Target, a putative zinc ribbon domain-containing protein from archaea: MEGNPCESCNRPMHSEKNHGGGFAGNPYCDFCTDGDGNLNSFEEIRKGMVDFAVSRDDIGTREAQEVANQHLRKMPAWRHLYEAE

Starting binder, a 124-residue nanobody numbered sequentially along its chain: QVQLQESGGGLVQAGGSLRLSCAASEHPEGIYGAGWFRQAPGKEREFVAAIALFGGSTYYADSVKGRFTISRDNAKRTQYLQMSSLKPEDTAVYYCAALSIDGSLTSPEEYAYWGQGTQVTVSS

Co-folded model of the target and the binder:
């Protein structure tokens, strides 16, 4: 299976086990969902992406927040949160 | 090559608490998840807890839910396992591990890097 992108984080989902809850119909991956396949809150996901950018890119929190927001505003799950101005 | 180092193991009374740590000196390329596994003598290595390095998800084995908490300090590149309400059956060598983007968080065969292990012994 081609890696369908997670609609929360854009991670490619190459197999059924990469999908939340292990169900290939779930548009969200196991990184972004709980054990039942339910999408985590925006706050949890954004915090995780900020923390990841700090770790991987060795950048400060303010810069990491900008990187995370630039990514998340493109995601089907989250872009509506950025349209409020 | 990535090196993972556990610490914080030891002897503790039943009902007690321990916090395990696992540190890496730098973020290894291609790593997006972190996990804890354990192995008691004569048994197969079993999943304990995992955390996605982005996306926010945590997963726990049923046997530890409500008692153990995984967390990560990304600035220090360190993951933690806070263990509470410990039972004698929690006695094992605990291993930390690092997962690639393609791997499932709960599947040990998909973890790319492993620590040396730290002994946790829970006395009754």
């Amino acid at each position: 299976m081609e890696g369908n992108p997670c609609e929360s984080c854009n991670r490619p989902m190459h197999s059924e086990k990469n999908h939340g809850g292990g169900f290939a119909g779930n548009p969200y991956c196991d990184f972004c969902t709980d054990g039942d396949g339910n999408l985590n809150s925006f706050e949890e996901i954004r915090k995780g992406m900020v923390d990841f950018a700090v770790s991987r890119d060795d950048i400060g929190t303010r810069e990491a927040q900008e990187v995370a927001n630039q990514h998340l505003r493109k995601m089907p799950a989250w872009r509506h949160l950025y349209e409020a101005e | 090559q990535v090196q993972l180092q556990e610490s914080g193991g030891g002897l503790v009374q039943a009902g007690g608490s321990l916090r395990l740590s696992c540190a890496a000196s730098e973020h290894p390329e291609g790593i997006y998840g972190a996990g804890w596994f354990r192995q008691a003598p004569g048994k197969e290595r079993e999943f304990v807890a995992a955390i996605a390095l982005f996306g926010g998800s945590t997963y726990y084995a049923d046997s530890v839910k409500g008692r153990f908490t995984i967390s990560r300090d990304n600035a220090k590149r360190t993951q933690y396992l806070q263990m509470s309400s410990l039972k004698p059956e929690d006695t094992a060598v605990y291993y930390c591990a690092a997962l690639s983007i393609d791997g499932s968080l709960t599947s040990p065969e998909e973890y790319a890097y492993w620590g040396q292990g730290t002994q946790v012994t829970v006395s009754s």

The site spans the target's helical residues F31, M49 and F52, strand residue R11 and loop residues T33 to G35 and N40. Binder F54, in CDR2, lies against target C9, F31, M49 and F52. CDR3 reaches target R11, H14, K17 and N18, while CDR1 meets target F31, F52 and R56. All structures and binding effects here are computed, not measured.

Round 1 tries S100→G + S104→A in CDR3, and this sequence is predicted to bind more tightly. Position 100 still only grazes target F31, and A104 rests against target K17 as the serine did. The contacts do not explain the gain, and neither swap is tested alone. Both are carried forward.

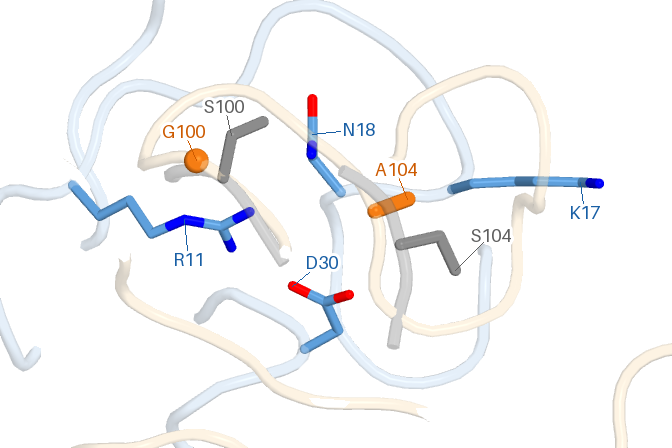
S100→G + S104→A near target R11, K17, N18 and D30, with old side chains gray, new ones orange and target residues blue. The close-ups each come from a single predicted structure, whose polar contacts are dashed; a bond that most other predictions lack is treated as absent in the text.

In round 2, H27→Q in CDR1 produces no net change in predicted binding. The histidine lies against target S55 and R56 and hydrogen-bonds to the R56 backbone, whereas glutamine bonds to the S55 backbone. One polar contact seems to substitute for another, and H27 stays.

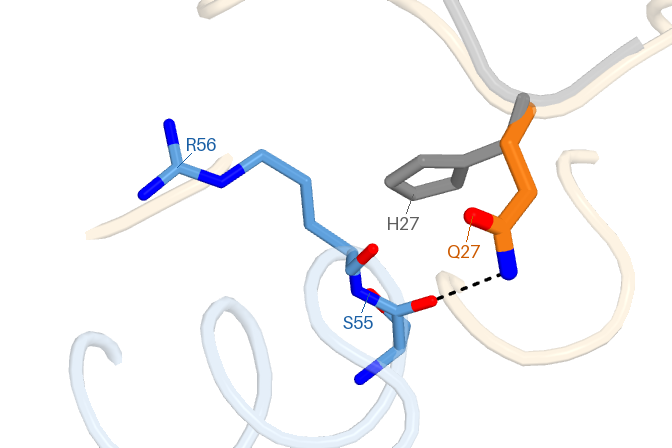
H27→Q beside target S55 and R56.

Round 3's S57→D + G103→L + L105→R variant is predicted to bind far worse, with no reliable placement on the target. In CDR2, S57 had hydrogen-bonded to target N40 and the backbone of D30, F31 and T33. In CDR3, G103 had bonded to target R11, and L105 had covered target D30 and F31. Crowding or poorly accommodated charge could be responsible, but no single swap can be blamed.

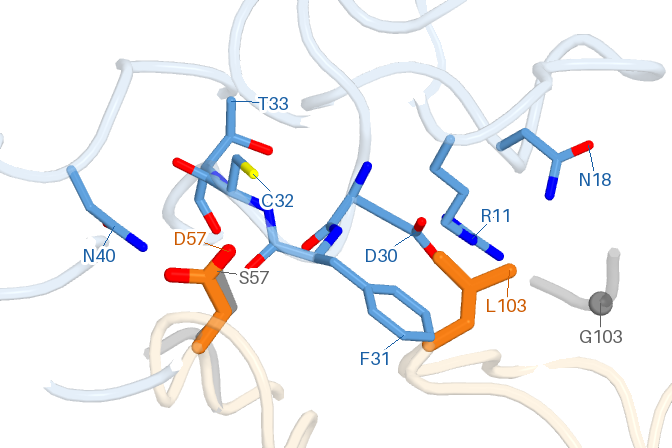
S57→D and G103→L overlaid on the earlier pose, near target R11, D30, F31 and N40.

Round 4's G55→N + L99→E is modelled as engaging the target far less strongly than the running best, and its pose is uncertain. The binder's G55 backbone had bonded to target N40, and L99 had touched target F31. A carboxylate is a poor partner for an aromatic face, though the added side chain at 55 may matter as much.

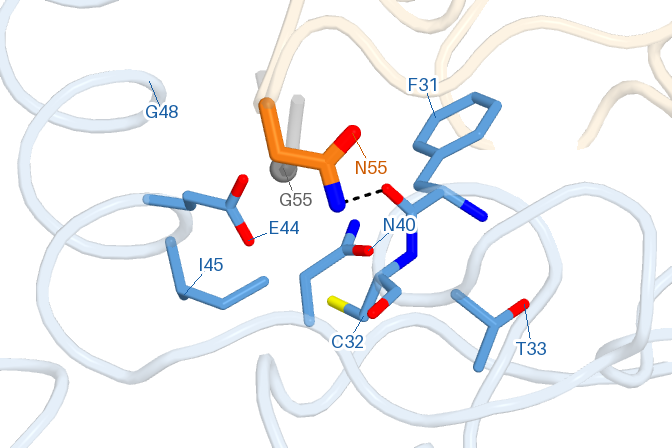
G55→N among target F31, N40, E44 and I45.

With Y59→N + G103→R in round 5, the binder is expected to hold the target far more loosely, and no dependable pose emerges. The Y59 ring had lain along target D30, D34 and G35, with hydrogen bonds to D30 and T33, a span asparagine is unlikely to cover. Arginine at 103 might also be repelled by target R11.

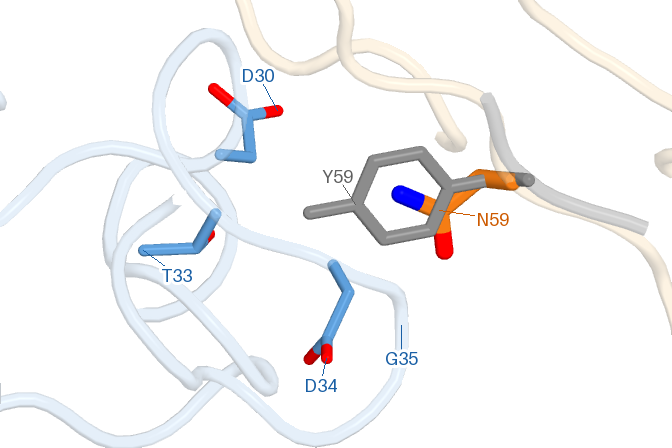
Y59→N beside target D30, T33, D34 and G35.

Round 6 introduces G55→D alone, which produces a large predicted loss and leaves the binding mode unresolved. Glycine had reached target N40 through its backbone. Together with round 4, this suggests that the position lacks room for a side chain, or needs a backbone shape that glycine adopts most easily.

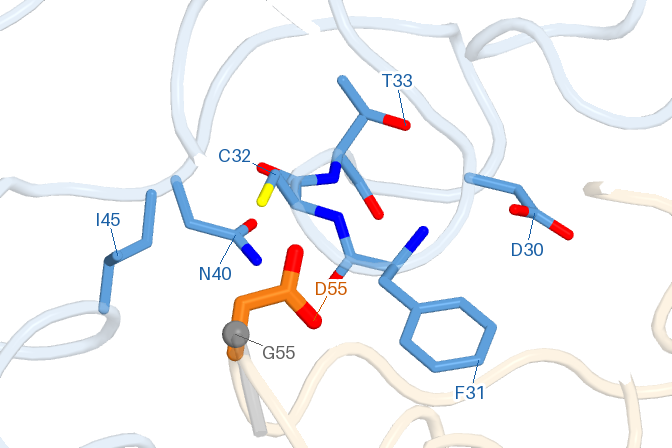
G55→D overlaid on the earlier pose, near target F31, T33, N40 and I45.

The S57→G variant of round 7 is computed to bind far better. Position 57 keeps its backbone bond to target F31 but gives up its bonds to target D30, T33 and N40. Binder G56 now bonds to target F31 and N40, and binder T58 pairs with the target G35 backbone. Binder Y59 loses its bonds to the target D30 and T33 backbone, and H27 no longer rests on target R56. Removing the side chain apparently lets CDR2 settle against the target, main chain to main chain. G57 joins the running best.

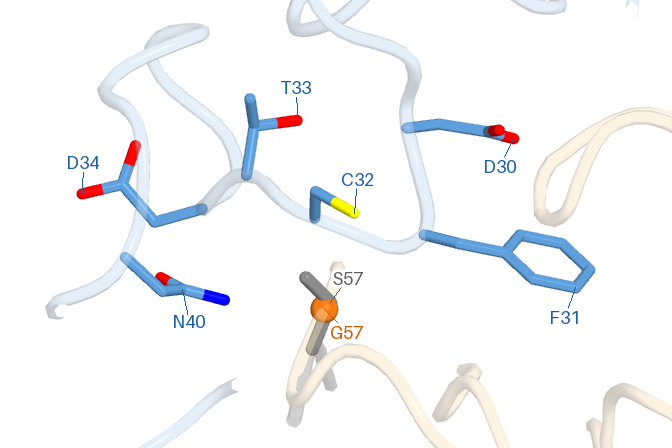
S57→G beside target D30 through D34 and N40.

In round 8, the G30→R + D102→I variant is predicted to engage the target less strongly than the running best. Binder G30 had only brushed target R56, and arginine finds no stable partner. I102 keeps the backbone bond to target N18 but loses aspartate's hydrogen bond and packing with target H14. Leaving H14 is a plausible cost, although the swaps are not separated.

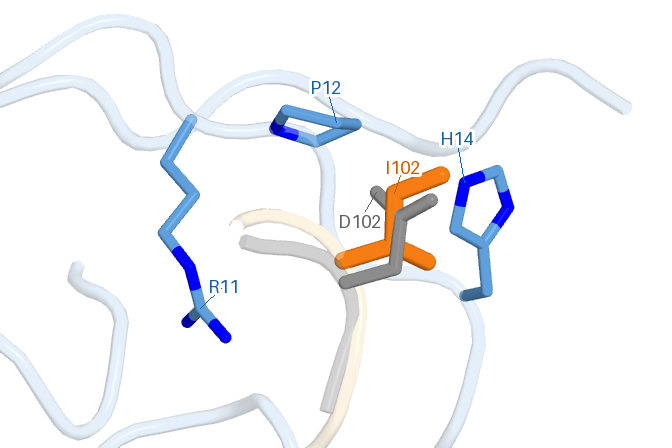
D102→I near target R11, P12 and H14.

Round 9's sequence, containing G56→K, binds with about the same computed tightness. Lysine preserves the backbone bonds to target F31 and N40 and adds contact with target G48, while binder T58 gains a backbone bond to target T33. There is evidently room here, but filling it brings no clear benefit, and the swap is set aside.

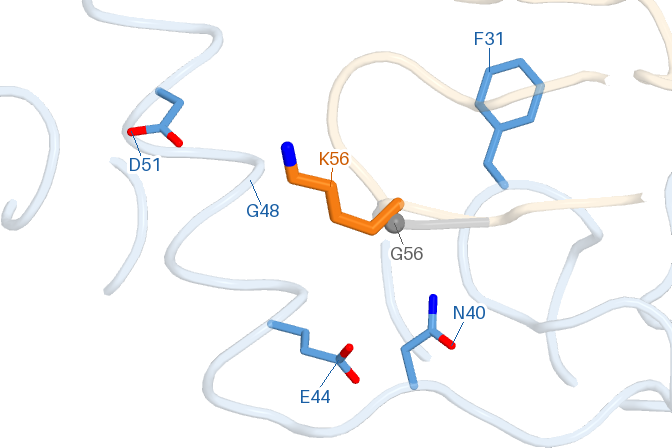
G56→K near target F31, N40, E44, G48 and D51.

Introduced in round 10, L53→F leaves predicted binding essentially unchanged. Either side chain sits against target F52, so a hydrophobic group seems sufficient without a ring. Elsewhere, binder A104 gains contact with target N18 and T58 loses its bond to target G35. L53 remains.

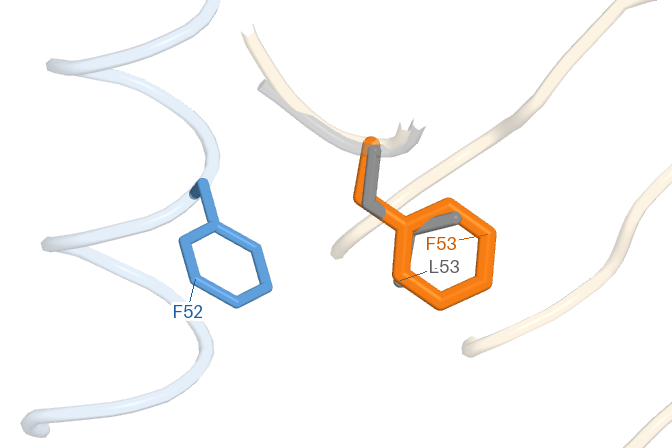
L53→F beside target F52.

Round 11 combines G56→D + G57→L + I101→L, and the variant is expected to bind far worse, with no trustworthy pose. Both glycines had paired with the target F31 backbone, and I101 had packed and bonded at target R11. Given round 7, bulk at 57 is the leading suspect, though the other swaps may contribute.

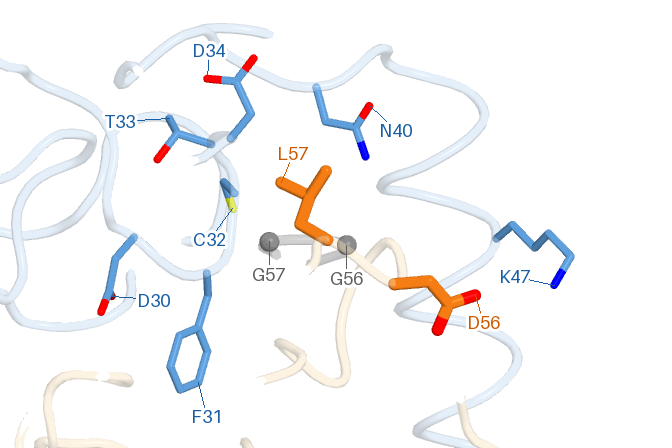
G56→D and G57→L near target F31, T33, D34 and N40.

The A52→I variant of round 12 is modelled as engaging the target far less strongly, without a settled placement. Alanine's methyl group had rested on target F31. Isoleucine is also hydrophobic, so the likely problem is size, with a branched side chain crowding the ring.

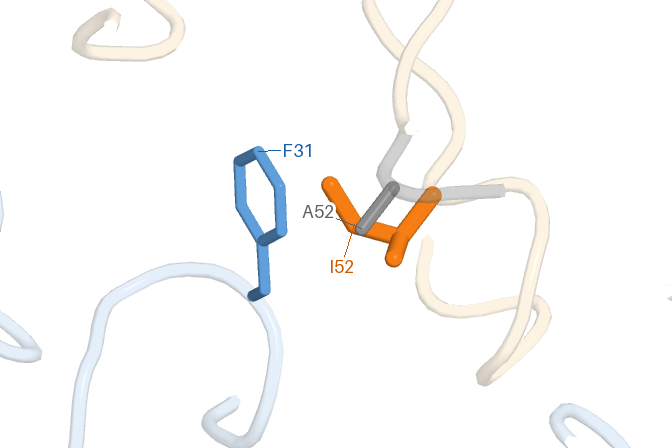
A52→I beside target F31.

In round 13, the sequence containing G56→I has roughly unchanged predicted affinity. Like lysine, isoleucine retains the backbone bonds to target F31 and N40 and touches target G48. That such different side chains fare alike suggests this position works mainly through its backbone. The running best stands.

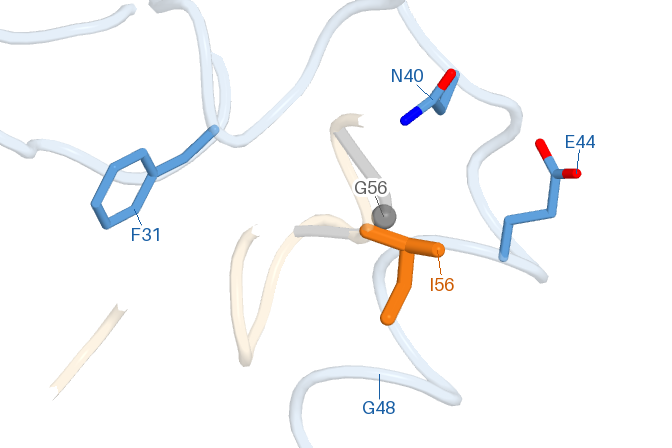
G56→I near target F31, N40, E44 and G48.

Round 14 introduces G57→T + D102→S + A104→R, producing a large computed loss and no convincing pose. Threonine puts a branched side chain where glycine had paired with target F31. Serine removes the carboxylate that met target H14, and arginine brings positive charge to where alanine touched target K17. Any of these could hurt.

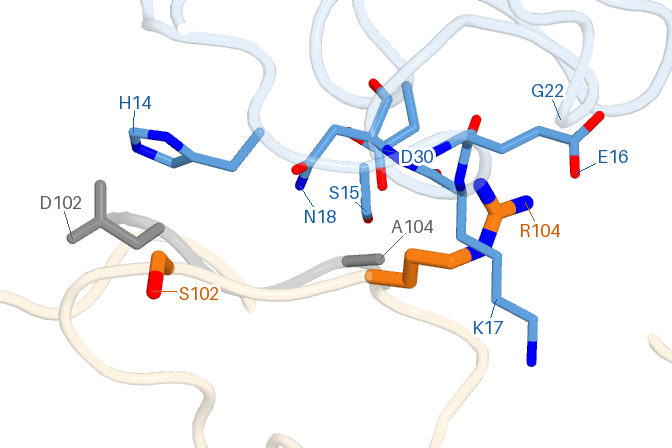
D102→S and A104→R overlaid on the earlier pose, near target H14, K17 and N18.

Round 15's G56→K + I101→Y + P108→L variant is predicted to bind better. K56 repeats its earlier contacts, and position 108 has no lasting target contact with either residue. Y101 keeps the backbone bond and packing at target R11 and extends to target P12. Binder T58 gains a bond to target T33 and A104 touches target N18, while D102 loses its hydrogen bond to target H14. Since G56→K alone was neutral, the broader tyrosine is a plausible source of the gain, but it is not isolated. All three swaps are kept.

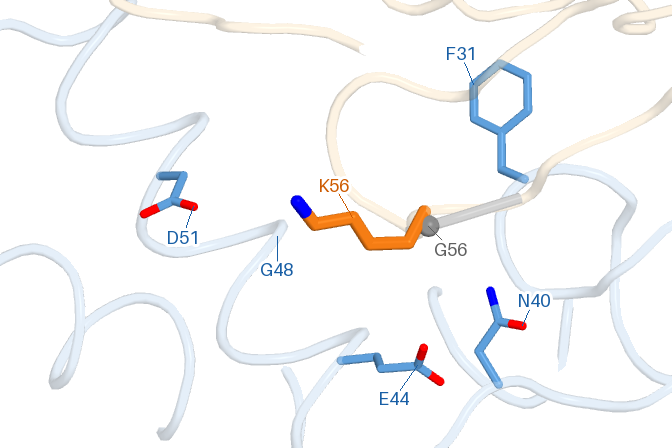
G56→K beside target F31, N40, E44, G48 and D51.

In round 16, the G57→E variant is expected to engage the target far less strongly than the running best, and cannot be placed reliably. Glutamate adds bulk and charge where glycine had paired with target F31, near the acidic target D30 and D34. Variants with neutral leucine or threonine here also fared badly, which points to limited space as the shared cause.

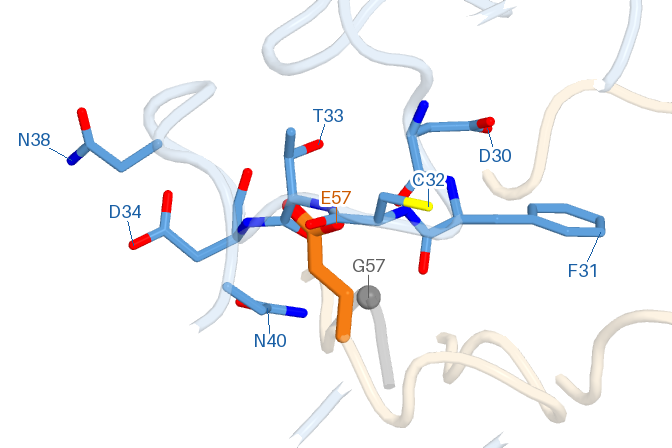
G57→E overlaid on the earlier pose, near target D30, F31, D34 and N40.

The best design overall comes from round 15 and carries G56→K + S57→G + S100→G + I101→Y + S104→A + P108→L. It is predicted to bind far better than the start, with a confidently modelled interface.

Final sequence: QVQLQESGGGLVQAGGSLRLSCAASEHPEGIYGAGWFRQAPGKEREFVAAIALFGKGTYYADSVKGRFTISRDNAKRTQYLQMSSLKPEDTAVYYCAALGYDGALTSLEEYAYWGQGTQVTVSS

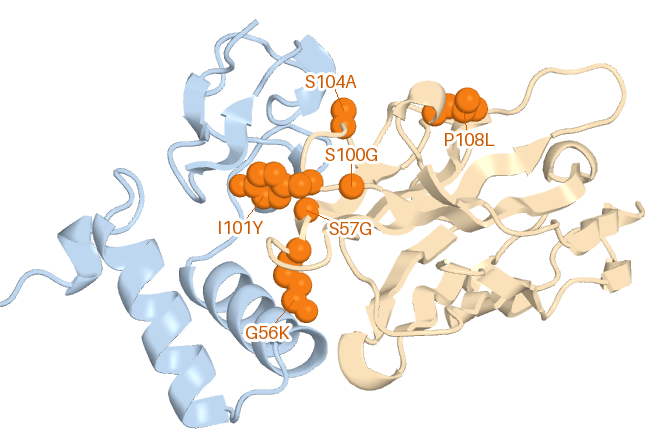
The final complex, with the target pale blue, the binder pale orange and side chains that differ from the start as orange spheres.

The predictions favor a binder that surrounds target F31 and F52 with hydrophobic groups and lays its CDR2 backbone along target F31, T33, G35 and N40. Binder Y32, F54, L99 and L105 cover F31 in the model, though their individual contributions are untested. The clearest preferences are for small residues, with alanine at binder position 52 and glycine at 55 and 57. Position 53 accepts leucine or phenylalanine, and 56 tolerates lysine or isoleucine.

With less certainty, because these positions changed only in combination, the predictions favor Y59 along target D30 to G35, tyrosine at 101 over target R11 and P12, D102 at target H14, G103 at target R11 and alanine at 104 beside target K17. The main things to avoid are added bulk at 52, 55 and 57 and, more tentatively, charged replacements for the leucines on target F31.